The target was probable cutinase 3 from leotiomyceta.

Target sequence: MHFRALLVSALATLAMAAPAPTLEARQSLSSNELENGPCRDVTFIFARGSTEQGNMGFIVGPPTCTALKLKLGSDKVACQGVGGAYTANLLPNFLSQNTDPKSIAAATDMFQLARTKCPNTKIVTGGYSQGSAVIDNSVKALDDDLKSRVKAAVLFGFTRNVVDRGQIPNYPKDQVKVYCAVGDMVCYNTLIITAAHLTYGIYANDAANFLVSKL

Starting minibinder sequence: QRELTEEEAALIEKFFDLIFKAARGDKKADKEFLELFDKEGHKLPKRARLFVQSLYYVLVILAR

Structure prediction before any mutation:
């Protein structure tokens, strides 16, 4: 098995040089459809994992966006990555919130933008790895009106899974689904990285079904 | 757990840099990582050592 080549290619080659445009055209590393596009019925706000490129990353953000569009219609869904001050550095994973304040604020800004720009949009959200901590910490602290507009959240490789008991504090339990792959030790209050931490793309369709079920 | 000191954070970031260079095929960085980790790795709290070790193992060792 050429595991190193697959793993390094997913993380390093996307960081170093983009492959041919056809891959990027199918699952772009960035999506700014809330910021730059028309208002749509559903807005998907996604926080990528540490070291992932663009604002959507590669592992699970783009596949989940694609699945939502297939289920609801492309014209009905705006996908928006959390970018800006969220730079997806590895070091903030060591902080008590498993990310830093500027990253949480970047996500909160996207939720605020959805409300102010597109007051009729229903918001669904997700986060992978550090991005799961970004979304957890943002959503739990939103004002009640904005929080009520967030209809569901999916958290992949949830680094706060133990601390927050598989939930987002101050947010309805039945509106959250946590994906922790067998062997992904980050779900058990460690920062031990295993190959399981890289497998979450296989859950994108199930996650999209969950998000749609809460609309 | 406790906050990382500035010295610990700087050391961890140096390990990350060497790991990603090694993962891209830089044999000099791979050797530098192993030497630095032998010399300085014990200075990190256990949680950080395990993160650095597991990341190196997944990105560099398993890929060999």
């Amino acid at each position: 098995m050429h595991f190193r080549a697959l793993l390094v290619s997913a993380l390093a080659t996307l960081a170093m040089a983009a492959p041919a445009p056809t891959l990027e055209a199918r699952q772009s590393l960035s999506s700014n459809e809330l910021e730059n596009g028309p208002c749509r019925d559903v807005t998907f706000i996604f926080a990528r994992g540490s070291t992932e490129q663009g604002n959507m990353g590669f592992i699970v953000g783009p596949p989940t966006c694609t699945a939502l569009k297939l289920k609801l219609g492309s014209d009905k869904v705006a996908c928006q990555g959390v970018g800006g001050a969220y730079t997806a550095n590895l070091l903030p994973n060591f902080l008590s919130q498993n990310t830093d304040p500027k990253s949480i604020a970047a996500a909160t800004d996207m939720f605020q933008l959805a409300r102010t720009k597109c007051p009729n949009t229903k918001i669904v959200t997700g986060g992978y790895s550090q991005g799961s901590a970004v979304i957890d910490n943002s959503v739990k602290a939103l004002d009640d009106d904005l929080k009520s507009r967030v209809k569901a959240a999916v958290l992949f490789g949830f680094t706060r899974n133990v601390v927050d008991r598989g939930q987002i504090p101050n947010y309805p339990k039945d509106q959250v689904k946590v994906y922790c792959a067998v062997g992904d030790m980050v779900c058990y209050n460690t920062l031990i990285i295993t190959a399981a931490h890289l497998t979450y793309g296989i859950y994108a369709n199930d996650a999209a079904n969950f998000l749609v079920s809460k609309l | 757990q406790r906050e990382l000191t500035e010295e610990e954070a700087a050391l961890i970031e140096k390990f990350f840099d060497l790991i990603f260079k090694a993962a891209r095929g830089d044999k000099k960085a791979d050797k530098e990582f192993l030497e630095l980790f032998d010399k300085e790795g014990h200075k990190l709290p256990k949680r950080a050592r395990l993160f650095v070790q597991s990341l190196y193992y997944v990105l560099v060792i398993l890929a060999r």

None of these binders was made or tested, so all structures and binding effects are predictions.

## Design 1: R47L

The R47L variant was predicted to bind far less strongly than the starting design. In binder helix 3, R47 had rested against target L191; with leucine there, the binder could not be placed reliably on the target. Arginine's reach or charge may have mattered, even beside a hydrophobic neighbor. The starting sequence remained the working design.

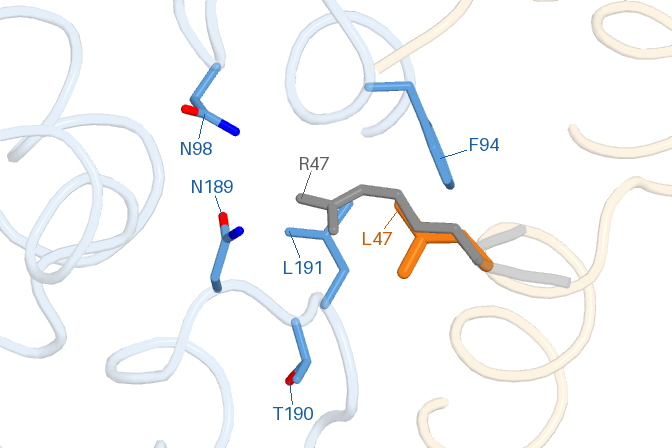
R47L is shown near target F94, N189 and L191, with the old side chain in gray, the new one in orange and target residues in blue. Only one of the repeated predictions is pictured each time, with dashes for its possible hydrogen bonds; some don't hold up in repeat predictions, and the text doesn't count them.

## Design 2: I12T

I12T was tried, and modelled binding rose. In binder helix 1, threonine lay against target L91 and F94, just as isoleucine had, so the contacts did not explain the gain. A smaller side chain that kept its branching may have fitted better. This became the working design.

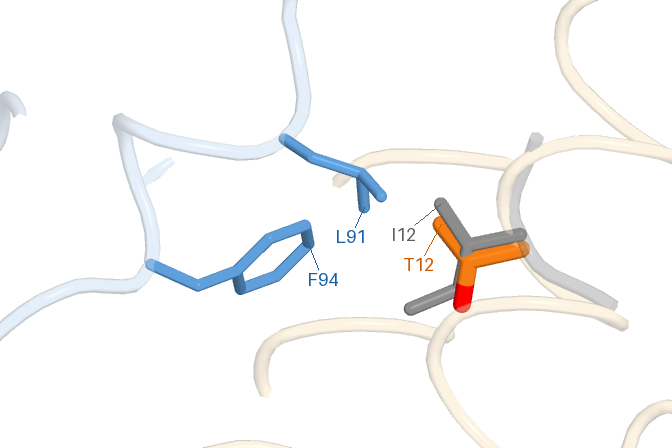
I12T is shown beside target L91 and F94.

## Design 3: F20Y

For F20Y, the prediction was reduced binding. F20, in binder helix 1, had touched target F3, T51 and L90, whereas tyrosine found no stable partner, perhaps because its hydroxyl suited this largely nonpolar patch poorly. New contacts from binder F16 to target F94 and binder L55 to target L90 did not compensate, nor did a hydrogen bond from the binder's V60 backbone to target R4. The mutation was dropped.

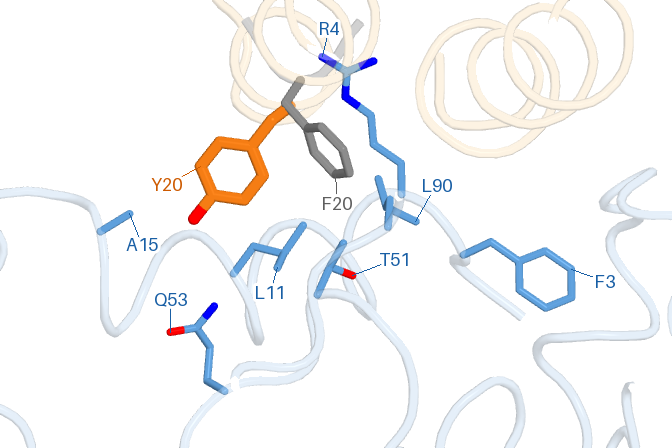
F20Y is shown with nearby target residues, including F3, T51 and L90.

## Design 4: E13N/R24D

The pair E13N/R24D left predicted binding about unchanged. In binder helix 1, asparagine preserved the contact of position 13 with target L91. R24 had only grazed target M1, while aspartate met target H2 and F3 and hydrogen-bonded to the F3 backbone. The added contacts brought no net benefit, and neither mutation was kept.

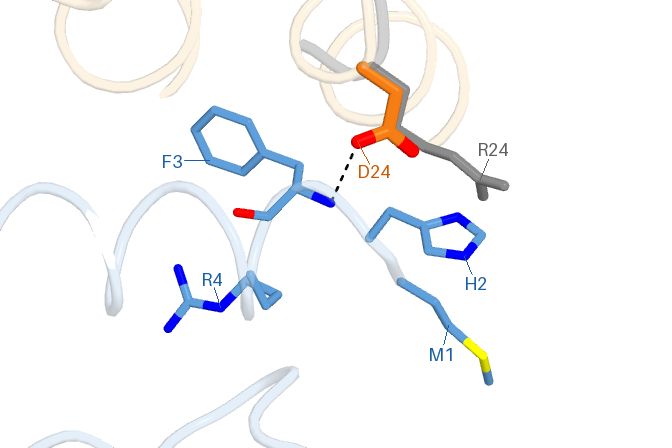
R24D is shown beside target M1, H2, F3 and R4.

## Design 5: L62M

The prediction placed L62M level with the working design. Near the end of binder helix 3, leucine had brushed target A195, and the longer, flexible methionine settled against it. Closer packing at this spot apparently added little, so L62 stayed.

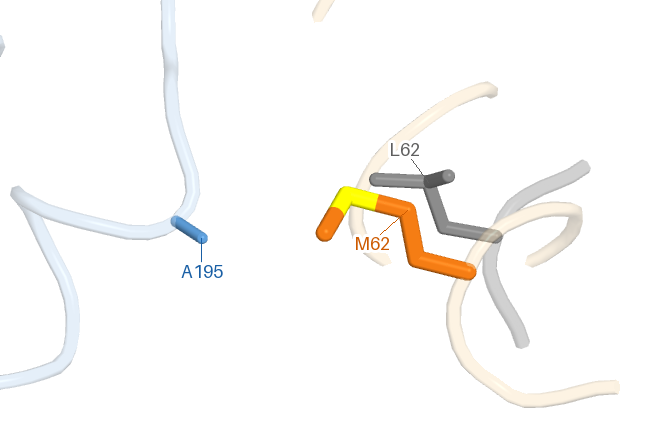
L62M is shown next to target A195.

## Design 6: R47D

When R47D was applied, binding was expected to weaken sharply. In the working design, binder R47 lightly touched target N93, F94, N98 and L191; aspartate retained only a faint contact with F94. Since both a nonpolar and an acidic replacement fared badly, length, positive charge or both probably mattered here. Arginine was retained.

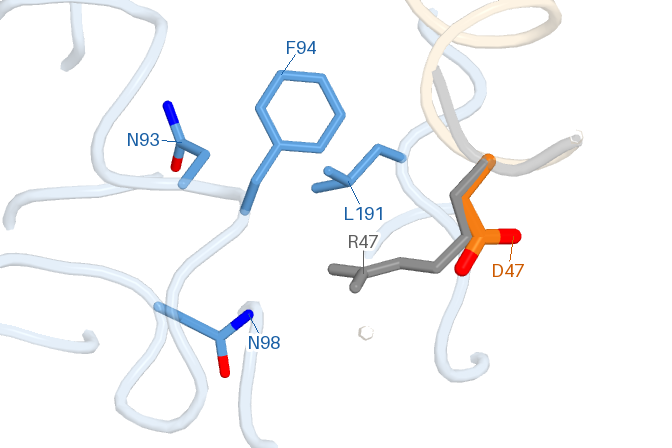
R47D is shown with target N93, F94, N98 and L191.

## Design 7: I61V

The I61V variant seemed, by prediction, to bind about as strongly as the working design. Neither side chain at this position in binder helix 3 held a lasting contact with the target, which probably explains why removing one carbon mattered so little. It was not carried forward.

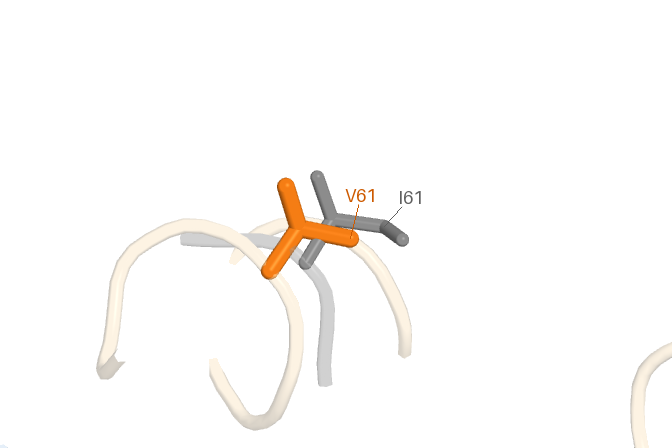
I61V is shown with no target residue close enough to be drawn.

## Design 8: L50K

L50K was tried, and computed binding held steady. Both residues, in binder helix 3, leaned on target I192. Lysine has a hydrocarbon stem that could have stood in for leucine while its charged tip stayed in water. The working design kept L50.

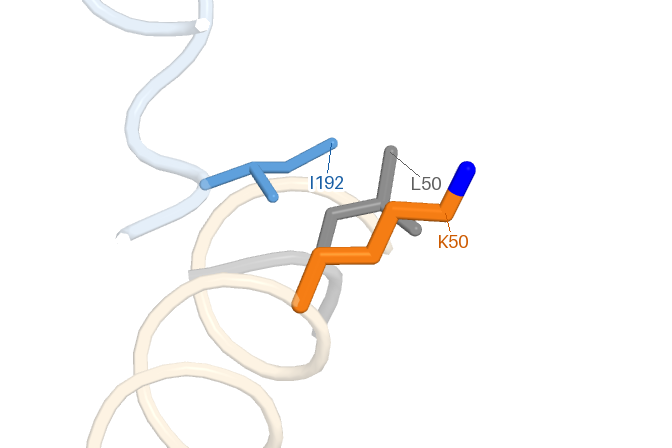
L50K is shown beside target I192.

## Design 9: T12A/E13H

For T12A/E13H, the prediction was greatly reduced binding. In binder helix 1, T12 had nestled against target L91 and F94, but alanine scarcely reached L91. Histidine maintained the contact of position 13 with L91, and the binder shifted on the target. Alanine may have been too small to fill the space, although the two mutations' effects could not be separated. Both were discarded.

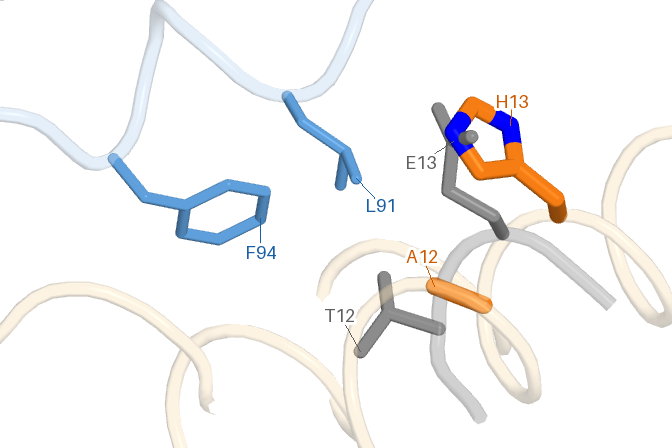
T12A/E13H is shown with target L91 and F94.

## Design 10: A48M/L55F

The pair A48M/L55F left predicted binding much weaker than in the working design. In binder helix 3, methionine still touched target F94, and phenylalanine pressed on target L90, where leucine had only skimmed L90 and I193.

Elsewhere, binder P45 gained target F94, binder F51 gained target N93, and binder R47 hydrogen-bonded to the target's N189 backbone. However, binder T12 and F51 lost F94, and binder F16 lost target L91. The added bulk may have disrupted the existing fit, though neither mutation could be blamed alone. Neither was kept.

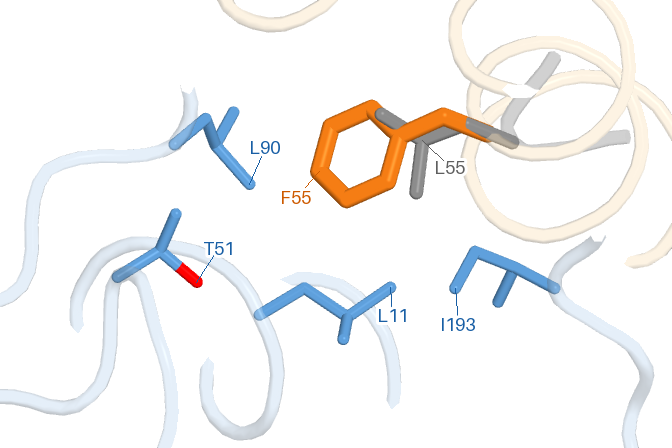
L55F is shown among target L11, T51, L90 and I193.

## Design 11: L50Y

Computed binding put L50Y on a par with the working design. Tyrosine rested on target I192, as leucine and lysine had. This position in binder helix 3 apparently accepted quite different side chains that offered some nonpolar surface. L50 again stayed.

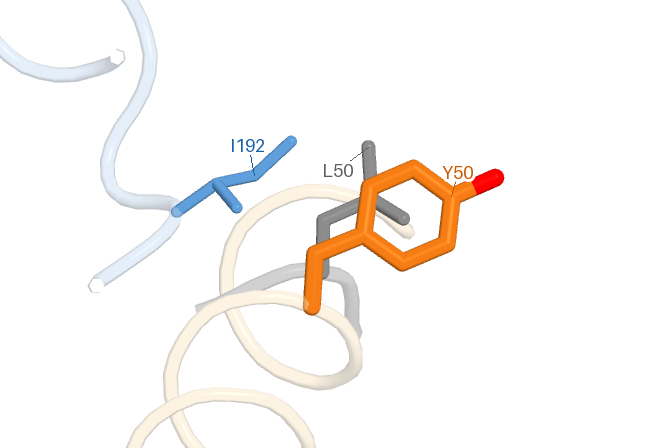
L50Y is shown next to target I192.

## Design 12: T12Y

With T12Y applied, binding was expected to fall steeply. Threonine in binder helix 1 had fitted against target L91 and F94, but the tyrosine variant had no dependable bound arrangement. The ring was plausibly too large for a site where threonine had already outperformed isoleucine. T12 was retained.

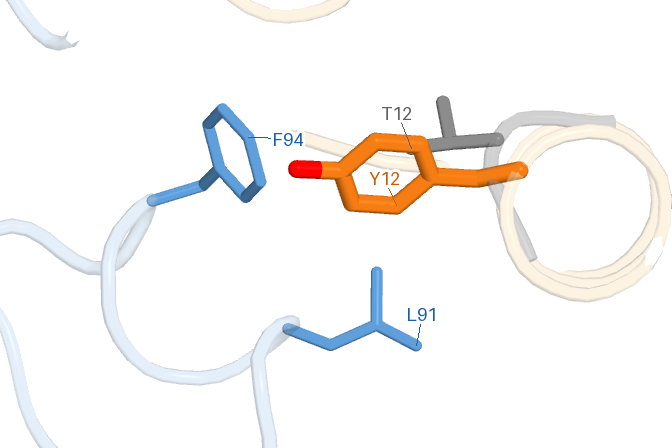
T12Y is shown with target L91 and F94.

## Design 13: E13W

The E13W variant appeared, in the prediction, to bind less strongly than the working design. Glutamate and tryptophan both touched target L91 from binder helix 1, so the contacts left the loss unexplained. A large hydrophobic ring was no automatic benefit beside a leucine, and the mutation was set aside.

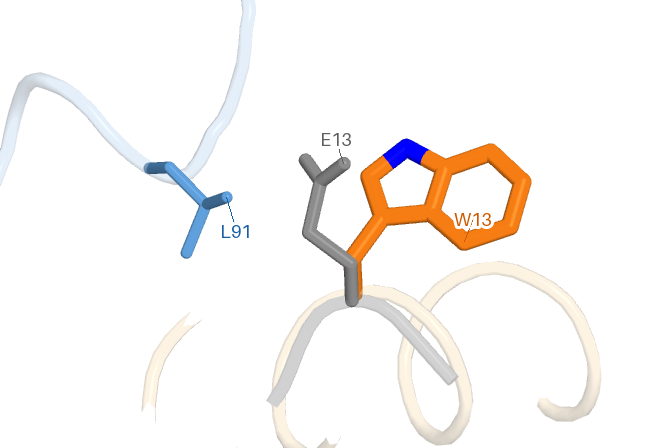
E13W is shown beside target L91.

## Design 14: R24K

R24K was tried, and modelled binding hardly moved. Lysine kept the positive charge at this position in binder helix 1 but lost arginine's glancing contact with target M1. That contact had probably contributed little. The working design kept R24.

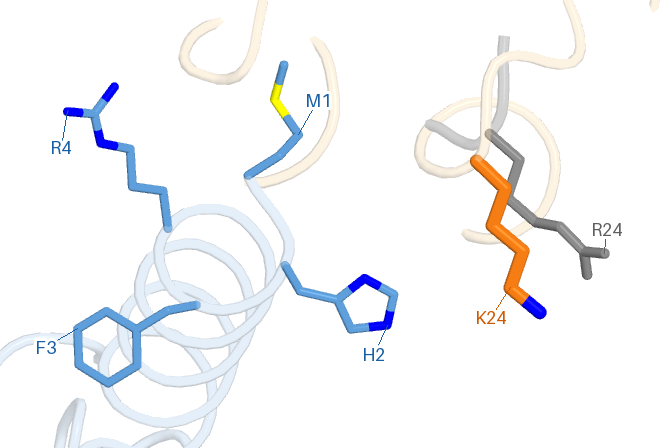
R24K is shown near target M1, H2, F3 and R4.

## Design 15: L34E

For L34E, the prediction was enhanced binding. Position 34 lay in binder helix 2, and neither residue consistently touched the target, so direct contacts did not account for the gain. Glutamate might have acted through longer-range electrostatics or through the binder's own structure. L34E joined I12T in the working design.

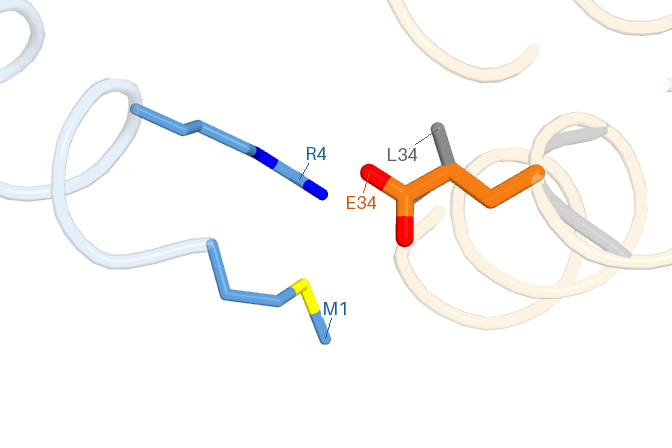
L34E is shown with target M1 and R4, with the old binder laid onto the new pose.

## Design 16: F20L/F51M

The pair F20L/F51M improved predicted binding over the working design. In binder helix 1, leucine kept the contact with target T51; in helix 3, methionine kept those with target F94, L191 and I193. Both positions gave up target L90. Replacing rigid rings with more adaptable nonpolar side chains may have eased the fit, but neither mutation was tried alone. Both entered the working design.

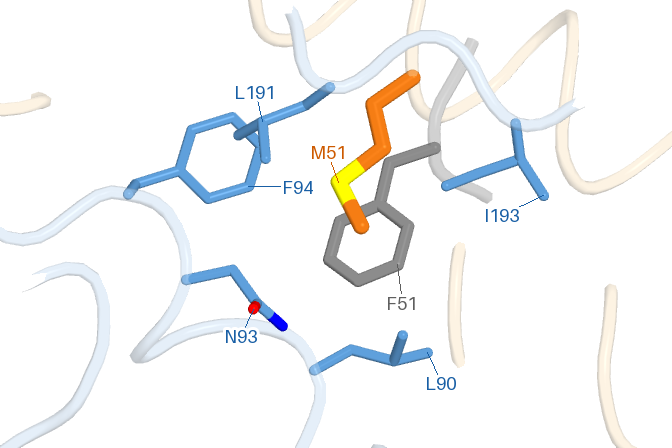
F51M is shown among target L90, N93, F94, L191 and I193.

## Design 17: F16H

The prediction placed F16H below the working design. In binder helix 1, F16 had spanned target L90, L91 and F94, whereas histidine met target T51 and L90. Binder T12 lost target F94, binder L20 lost target T51, and binder M51 exchanged target I193 for L90. The more polar ring probably suited the hydrophobic patch less well, and F16 stayed.

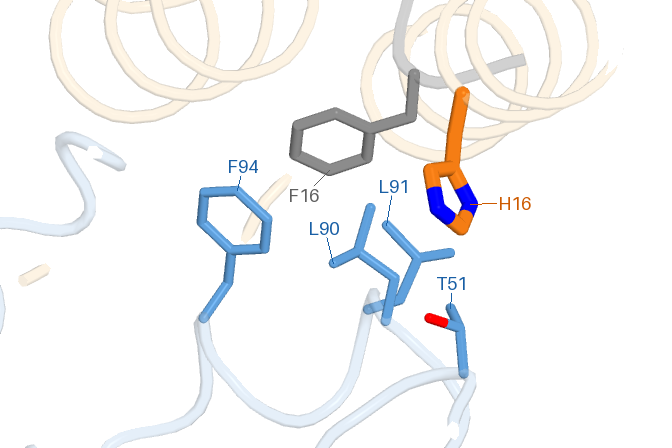
F16H is shown with target T51, L90, L91 and F94.

## Design 18: E13K/F16Y

When E13K/F16Y was applied, binding was expected to weaken greatly. In binder helix 1, position 13 only brushed target L91 before and after. Tyrosine, like histidine, left target L91 and F94 and lay against T51 and L90. Binder M51 gained target L90, but binder A9, T12 and L20 lost target L91, F94 and T51, respectively. The resemblance to F16H suggested a cost for polarity at position 16, although the charge reversal at 13 could also have contributed. The pair was dropped.

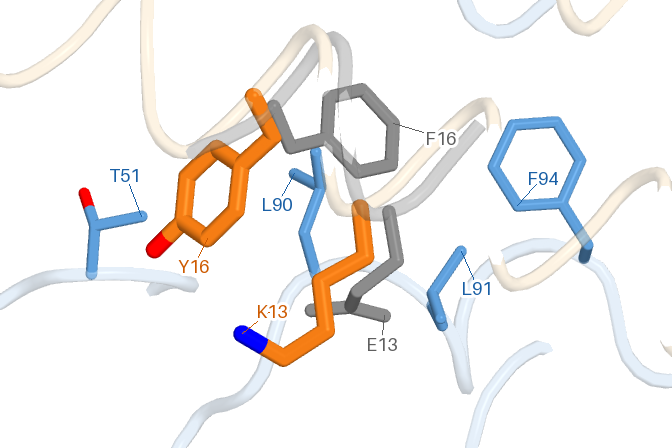
E13K/F16Y is shown beside target T51, L90, L91 and F94.

## The final design

The best design overall was design 16, which carried I12T/F20L/L34E/F51M. It was predicted to bind far better than the starting minibinder, and its interface was modelled with confidence.

Final sequence: QRELTEEEAALTEKFFDLILKAARGDKKADKEFEELFDKEGHKLPKRARLMVQSLYYVLVILAR

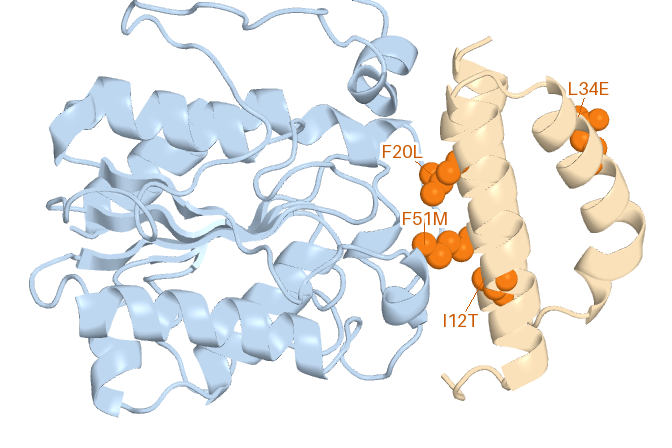
The whole final complex is shown with the target in pale blue, the binder in pale orange and the side chains of I12T/F20L/L34E/F51M as orange spheres.

## What the predictions favored

The predictions favored a binder that covered two largely hydrophobic stretches of the target, one formed by L90, L91 and F94, the other by L191, I192 and I193. From binder helix 1, this called for a small, branched threonine at 12 and a nonpolar phenylalanine ring at 16. Leucine at 20 and methionine at 51 were favored as a pair, with the methionine bridging both stretches. Away from the contact surface, glutamate was preferred to leucine at 34.

In binder helix 3, arginine was the preferred residue at 47, and in the final complex it lay against target F94 and hydrogen-bonded to its backbone. Binder A48 also met F94, and binder L55 met target L90 and I193. Binder S54 hydrogen-bonded to the target's I193 backbone and binder V58 covered target I193, T194 and L198, though neither position was varied. Binder positions 24, 50, 61 and 62 tolerated the replacements tried, without predicted gain.

The changes to avoid in the binder were leucine or aspartate at 47, a large aromatic ring at 12 or 13, histidine at 16 and tyrosine at 20. The pairs T12A/E13H, A48M/L55F and E13K/F16Y were also strongly disfavored. Overall, the predictions favored side chains sized to fit around target L91 and F94 over added bulk or extra contacts at the edges.